How can an antibody grip a surface where the greasy side chains of tryptophan, proline and methionine lie near exposed backbone and a cluster of acids? That is the problem posed by this site on a TlpA family protein disulfide reductase from Massilia. All structures and binding effects here are computed, not measured.

Target sequence: MKFRAARWLSCLAGLVLAGAAHAATVPAPGQQVALPQLAAAAGVSPSLMQGKVVVVAWFASWCPYCMHEAPQLQRLFAANQDRIVVVGVNVEKGDPGQAAKVKEWVARFGWTFPVVLDGTALERVTGKPKGIPSMVVLGRSGVVHQVESGEMLDEDFEDIAAFARREVP

Starting antibody Fv: VH: QVQLVESGGGLVKPGGSLRLSCAASGFTFSDYYMSWVRQAPGKGLEWVGRITIKSKSYTTDYAAPVKGRFTFSRDDSKNTLYLQMSSLKTEDTALYYCTTDQPEYSLDGPAVQYWGQGTLVTVSS VL: DIQMTQSPSSLSASVGDRVTITCRASQSISYALNWYQQKPGKAPKFLIYAASRLAGGVPSRFRGSGSGTDFTLTISSLQPEDFATYYCQQLYEYPYTFGQGTKVEIK

Structure prediction before any mutation:
Amino acid sequence: MKFRAARWLSCLAGLVLAGAAHAATVPAPGQQVALPQLAAAAGVSPSLMQGKVVVVAWFASWCPYCMHEAPQLQRLFAANQDRIVVVGVNVEKGDPGQAAKVKEWVARFGWTFPVVLDGTALERVTGKPKGIPSMVVLGRSGVVHQVESGEMLDEDFEDIAAFARREVP
Amino acid sequence: QVQLVESGGGLVKPGGSLRLSCAASGFTFSDYYMSWVRQAPGKGLEWVGRITIKSKSYTTDYAAPVKGRFTFSRDDSKNTLYLQMSSLKTEDTALYYCTTDQPEYSLDGPAVQYWGQGTLVTVSS
Amino acid sequence: DIQMTQSPSSLSASVGDRVTITCRASQSISYALNWYQQKPGKAPKFLIYAASRLAGGVPSRFRGSGSGTDFTLTISSLQPEDFATYYCQQLYEYPYTFGQGTKVEIK
């Protein structure tokens, strides 16, 4: 997988120094993410996110694997809105025409969940992935359930839906 | 130093079978989706297919001309990609390249893609 | 399948010339386009991804542009080592089809 080098480095970045959160990587399964801060950074009401499974997905408008999974991510969200909150994070901050590219992407793939154009605040809460696509799945209390690097397949999305049904009956 | 080395090419009659190998070194092979790309003599590049990794159940996609006749597999313990060809046709005559499926899209470094030098398959009566 | 059509099929140019190669997709592929350079007897070399982003180690005289259906590879000042065949490839959907190639001859 093209993103595997970034995952290897996550273990090293787990030795967080004071004020060094910007070097942190996405937390491992079983670690805690602060949902209220995540909701604030994503522009989502904390009450809407509370008690639900949270999916954070990083993408770029030029990323072929991201394009492959984009319809599946929307289907997951649309079918599970009472159990799942999805937040897309675009990694092209500072690139010319970012907002227009993301608007075109959202329209093309029919995304109806929030997309963050500036992931800086969010990434202080979740850590920053080394590559794309990347996805973090959090349980209802903010505990990391699953971290994925690279293309997600139909079965992966089905597994997330099944987890959400167990987590939020 | 990254290396991809194809082998197993040769002369085979139409309807025959052949198995190609691609030995990988210098990177964590088990982390990479792998592809075969072929090039008929004097012609352009043609994507043949790809195989994913263990965590994605080694799923495959193939180009229409080879679907049902070609099978990709891999042995991660041997860092080796395989292409099993059957029911070969003269149209399958080509230099077969092993490659990483897509360029590496690291946010921290340069985008790279690894290619072998190819192994020649000739399908002729 | 998405068809990729390159133009011209071949061209001759002198060292120092600006060279332009086009690639047209049969449907919109957004930015999902790579360019490759292939010299005789060698494997293809990855040149450009995402329509306009240079691969590692690629000289800045190479530039990619375009989106949707129409894409361009430009070499701003042709060098002797740029004599090669150039291919575009779409990565929007499987099968990841290539263009038929453009041969650049230097004289």

Numbering is sequential along each chain, not by an antibody scheme. Binder residues are marked heavy or light, and all others belong to the target. Each round starts from the running best and is judged against it.

Round 1. Heavy Tyr105 rests on Trp62 and Pro64, while heavy Leu107 lies against Val91 and Lys130 to Ile132. Will changing heavy tyrosine 105 to histidine and heavy leucine 107 to asparagine let the binder engage more strongly?

Prediction: No, far less strongly, and both substitutions are dropped. No reliable pose emerges. Losing nonpolar surface may be the cause, but the two effects cannot be separated.

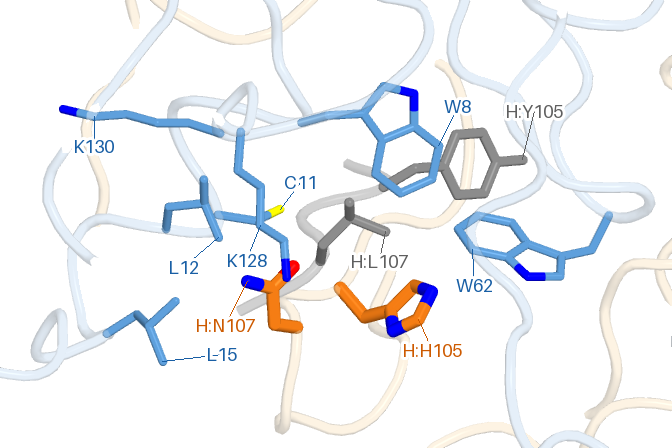
Heavy tyrosine 105 to histidine and leucine 107 to asparagine, with target residues including Trp62, Lys128 and Lys130; old side chains are gray, new ones orange and the target's blue. The close-ups each come from a single predicted structure, whose polar contacts are dashed; some don't hold up in repeat predictions, and the text doesn't count them.

Round 2. Light Tyr92 touches Met67 and hydrogen-bonds to Arg108. Which way does light tyrosine 92 to phenylalanine shift predicted affinity?

Prediction: Upward, and this becomes the running best. The ring stays on Met67, and the residue's backbone now hydrogen-bonds to His68. The hydroxyl's bond to Arg108 appears dispensable.

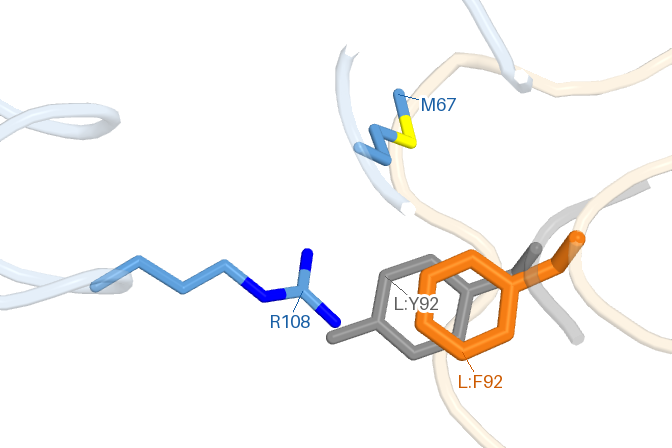
Light tyrosine 92 to phenylalanine, with Met67 and Arg108.

Round 3. Besides covering Trp62 and Pro64, heavy Tyr105 now pairs its backbone with that of Ile132. What does heavy tyrosine 105 to serine do to modelled binding?

Prediction: It impairs binding severely and is discarded. Serine keeps the backbone bond and touches Ile132, but leaves Trp62 and Pro64. A large ring seems necessary to reach them.

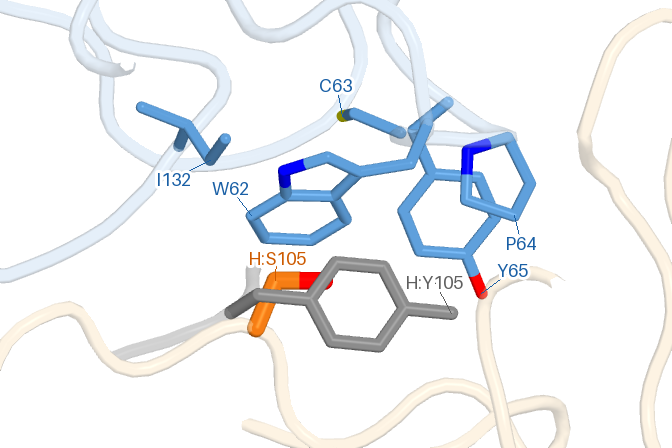
Heavy tyrosine 105 to serine, with Trp62, Pro64 and Ile132.

Round 4. Heavy Asp101 hydrogen-bonds to Tyr65. Is heavy aspartate 101 to glutamate a good idea or a bad one?

Prediction: Good idea; affinity rises and the substitution is kept. Glutamate retains the bond and also leans on Tyr65, which gains contacts from heavy Gln102 and heavy Tyr105. The extra methylene probably lets one side chain both bond and pack.

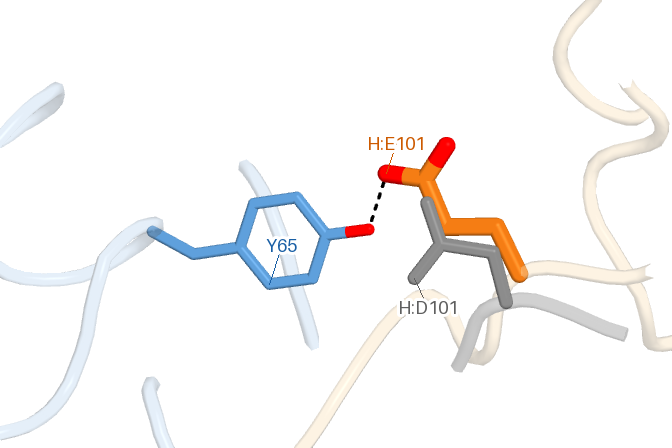
Heavy aspartate 101 to glutamate, with Tyr65.

Round 5. Light Tyr31 sits against Trp62. In which direction does light tyrosine 31 to isoleucine push predicted binding?

Prediction: Downward, so tyrosine stays. Isoleucine touches Trp62 and Met67, but light Ser28 loses its hydrogen bond to Arg108. A flat ring may suit the tryptophan better than a branched chain does.

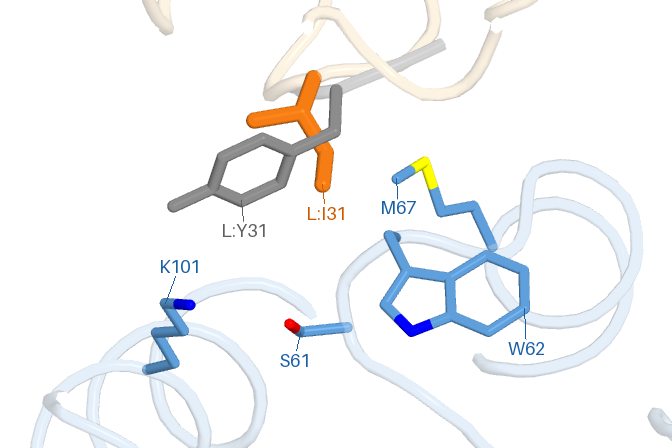
Light tyrosine 31 to isoleucine, with Trp62, Met67 and Lys101.

Round 6. Heavy Leu107 nestles against Val91 and Pro129 to Ile132, bonding backbone to backbone with Lys130. Is complex formation favoured or disfavoured by heavy leucine 107 to aspartate?

Prediction: Strongly disfavoured, so leucine stays. Aspartate forms a salt bridge with Lys128 but gives up the packing and the backbone bond. An ion pair is apparently poor compensation for vacating this largely nonpolar patch.

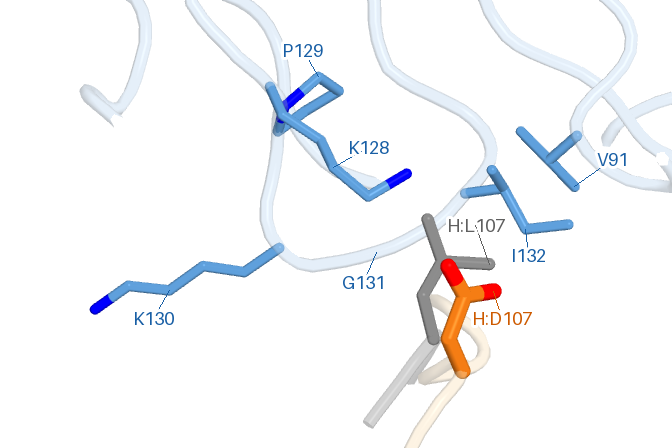
Heavy leucine 107 to aspartate, with Val91 and Lys128 to Ile132.

Round 7. Heavy Ile53, in CDR-H2, makes no lasting contact with the target. Will heavy isoleucine 53 to phenylalanine make the modelled grip stronger?

Prediction: Yes, stronger, and it is carried forward. Phenylalanine makes no lasting contact either. Elsewhere, heavy Lys56 regains a salt bridge to Asp156, heavy Pro103 meets Tyr65 and heavy Glu104 meets Gly131, while heavy Arg50 loses its bridge to Glu151. The effect may be indirect, through loop positioning.

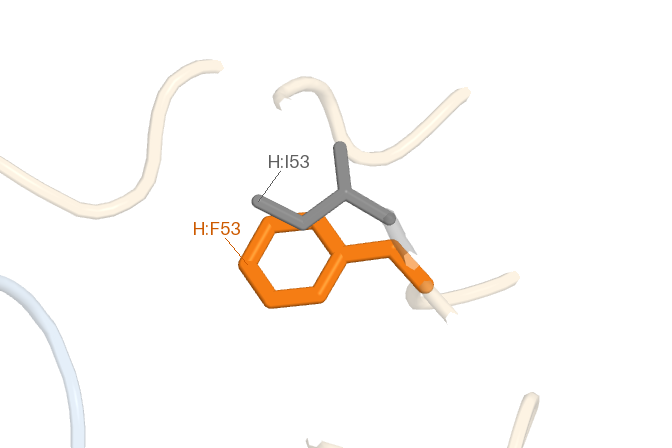
Heavy isoleucine 53 to phenylalanine, with no target residue near enough to draw.

Round 8. Heavy Lys56 forms salt bridges with Glu148 and Asp156, bonds to the Glu151 backbone and touches Leu153. Which way does heavy lysine 56 to phenylalanine shift predicted affinity?

Prediction: Sharply downward, so lysine stays. The ring contacts Arg4 and Glu151 to Leu153, but replaces none of the polar bonds. This acidic cluster probably needs a positive partner.

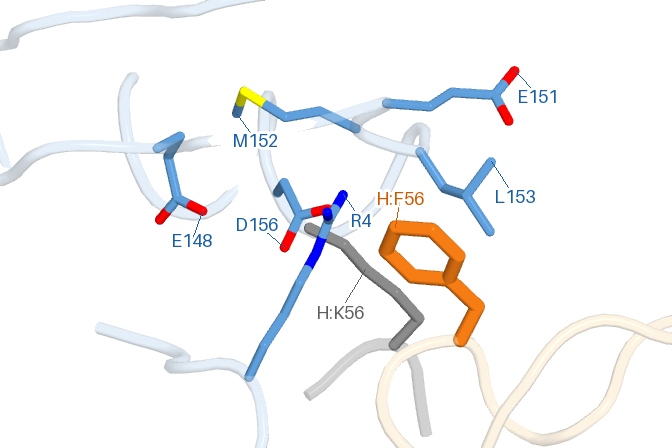
Heavy lysine 56 to phenylalanine, with Glu148, Glu151, Leu153 and Asp156.

Round 9. Light Tyr96 rests on His68. What does light tyrosine 96 to arginine do to modelled binding?

Prediction: It impairs binding and is dropped. Arginine leaves His68 and only grazes Tyr65, and light Leu91 loses its backbone bond to His68. A charge with no acidic partner may be unwelcome here.

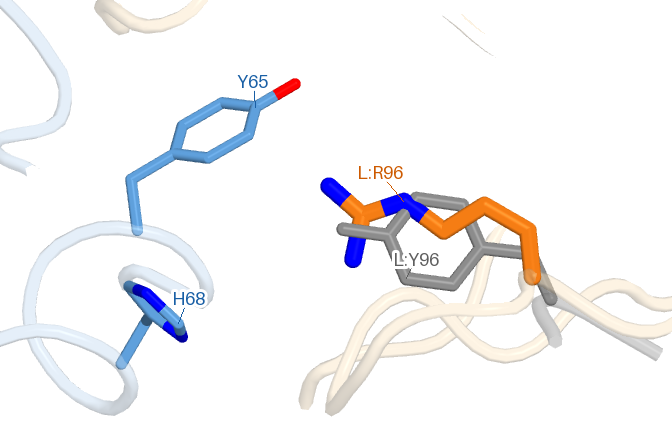
Light tyrosine 96 to arginine, with Tyr65 and His68.

Round 10. Heavy Glu101 bonds to and leans on Tyr65, and light Ser30 touches Met67. Heavy glutamate 101 to methionine with light serine 30 to threonine: good idea or bad?

Prediction: Bad idea; binding drops steeply and neither is kept. Threonine still touches Met67, whereas methionine scarcely reaches Tyr65. The lost hydrogen bond is the likelier cause, though this pair alone cannot show it.

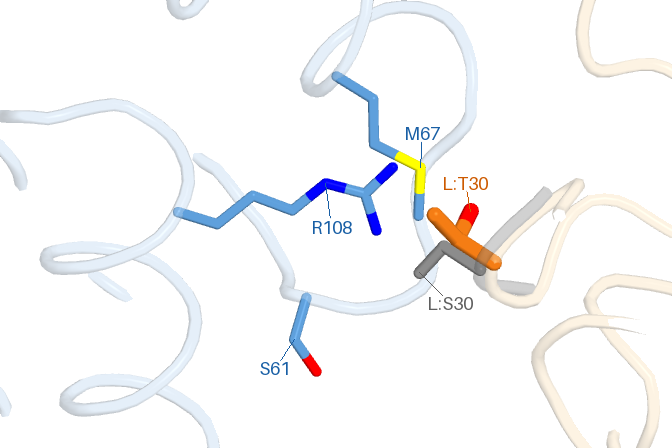
Light serine 30 to threonine, with Ser61, Met67 and Arg108.

Round 11. Heavy Tyr33 hydrogen-bonds to Glu151. In which direction does heavy tyrosine 33 to aspartate push predicted binding?

Prediction: Far downward, so tyrosine stays. The binder finds no dependable pose. Aspartate is much shorter and would bring negative charge towards Glu151, and either could contribute.

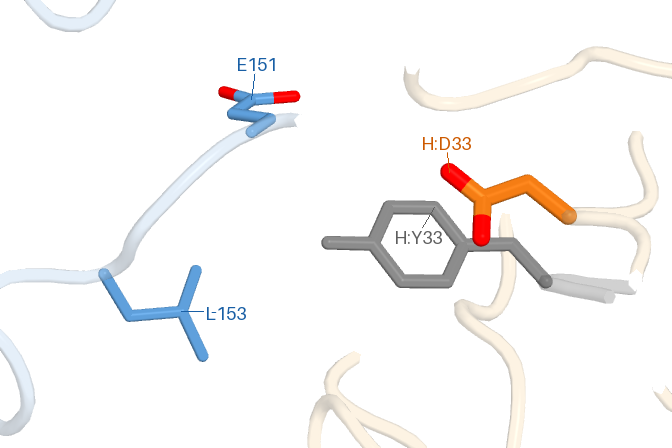
Heavy tyrosine 33 to aspartate, with Glu151 and Leu153.

Round 12. Heavy Tyr33 again starts bonded to Glu151. Is complex formation favoured or disfavoured by heavy tyrosine 33 to asparagine?

Prediction: Heavily disfavoured, and it is discarded. Asparagine bonds to Tyr65 and Glu151, but the pose shifts, heavy Glu101 comes close to the like-charged Glu151, and heavy Pro103 loses its backbone bond there. Since a neutral replacement also fares poorly, tyrosine's reach and bulk probably matter.

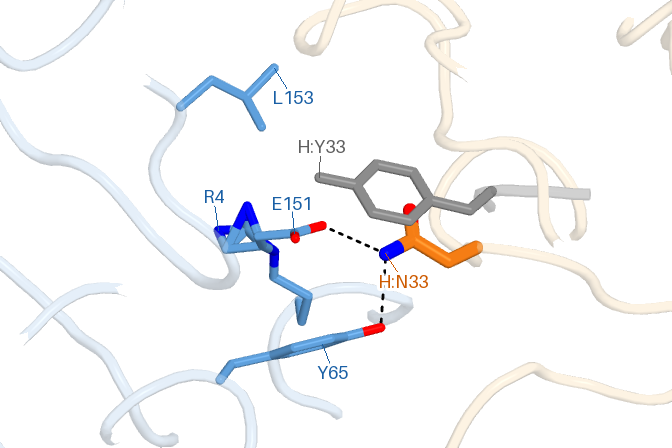
Heavy tyrosine 33 to asparagine, with Tyr65, Glu151 and Leu153.

Round 13. Heavy Glu101 still holds Tyr65 by hydrogen bonding and packing. Will heavy glutamate 101 to methionine, on its own, strengthen modelled engagement?

Prediction: No, it weakens it greatly, so glutamate stays. Methionine hardly touches Tyr65, and heavy Pro103 and heavy Glu104 lose contacts. This substitution is enough to account for round 10, and suggests that length without a good hydrogen-bond acceptor is insufficient.

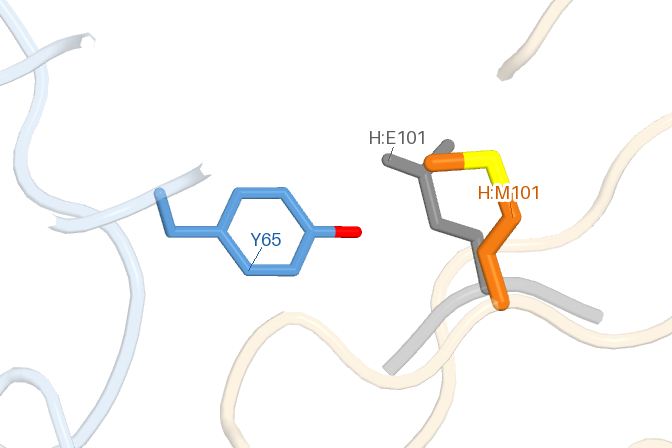
Heavy glutamate 101 to methionine, with Tyr65.

Round 14. Heavy Gln102 just brushes Tyr65, and light Tyr96 rests on His68. Which way do heavy glutamine 102 to asparagine and light tyrosine 96 to leucine shift predicted affinity?

Prediction: Upward, and both join the running best. Asparagine still only brushes Tyr65, and leucine has no stable target contact. However, heavy Glu104 now bonds to the Gly131 backbone, light Ala32 meets Met67 and light Leu91 meets Pro64. Smaller side chains may let neighbours settle, but neither can be credited alone.

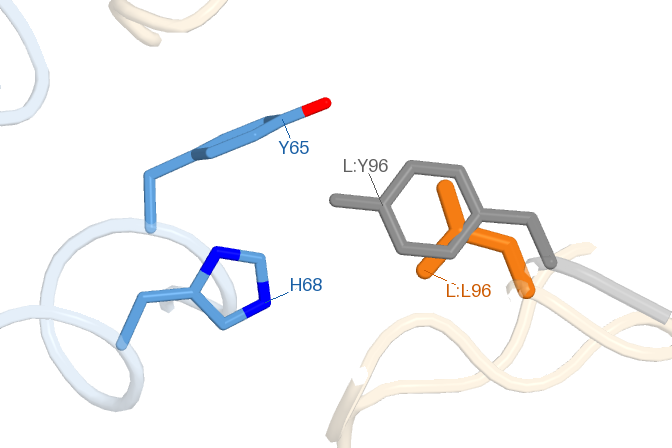
Light tyrosine 96 to leucine, with Tyr65 and His68.

Round 15. Heavy Ser57 hydrogen-bonds to Glu155, and heavy Leu107 covers Val91 and Lys130 to Ile132. What do heavy serine 57 to glycine and heavy leucine 107 to phenylalanine do to modelled binding?

Prediction: They leave it about unchanged and are not adopted. Glycine loses Glu155, while phenylalanine keeps leucine's contacts and adds Lys128 and Pro129. Both may be neutral, or a gain may cancel a loss.

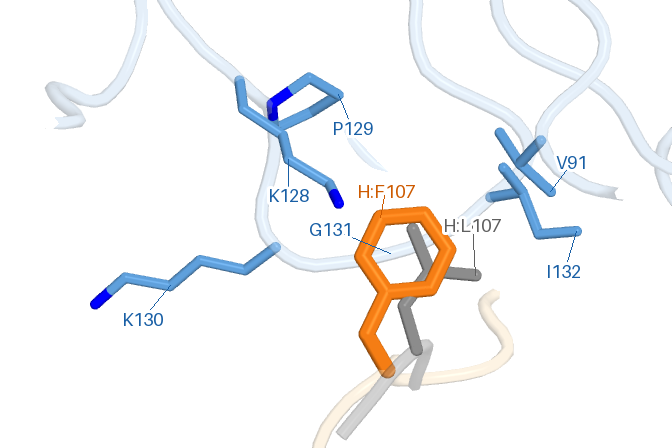
Heavy leucine 107 to phenylalanine, with Val91 and Lys128 to Ile132.

The overall best comes from round 14 and is predicted to bind far better than the start. It carries heavy Phe53, Glu101 and Asn102, and light Phe92 and Leu96.

Final sequence: VH: QVQLVESGGGLVKPGGSLRLSCAASGFTFSDYYMSWVRQAPGKGLEWVGRITFKSKSYTTDYAAPVKGRFTFSRDDSKNTLYLQMSSLKTEDTALYYCTTENPEYSLDGPAVQYWGQGTLVTVSS VL: DIQMTQSPSSLSASVGDRVTITCRASQSISYALNWYQQKPGKAPKFLIYAASRLAGGVPSRFRGSGSGTDFTLTISSLQPEDFATYYCQQLFEYPLTFGQGTKVEIK

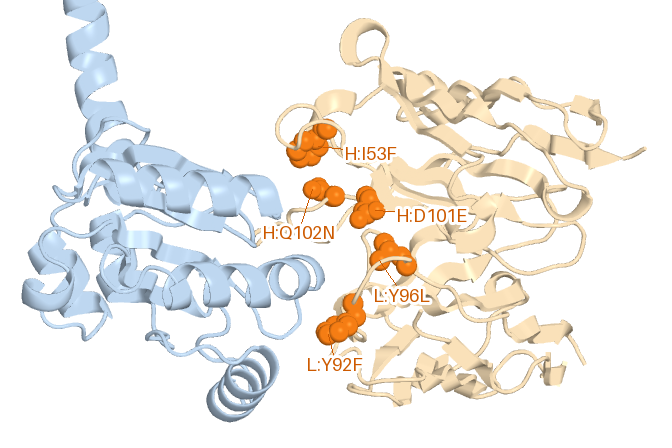
The whole final complex, with the target pale blue, the binder pale orange and side chains that differ from the start as orange spheres.

What does this target want from a binder? The predictions favour rings on its nonpolar face: heavy Tyr105 across Trp62 to Tyr65, light Tyr31 on Trp62 and light Phe92 on Met67. Heavy position 107 suits a bulky hydrophobe beside Val91 and Ile132. The polar contacts call for reach and matching chemistry: heavy Glu101 to Tyr65, heavy Tyr33 to Glu151, and the positive heavy Lys56 to Glu148 and Asp156. Positions with little direct contact can matter too, as heavy Phe53 suggests.

The predictions argue against short polar side chains at heavy 33, 105 or 107, trading the charges at heavy 56 or 101 for nonpolar groups, and placing arginine at light 96.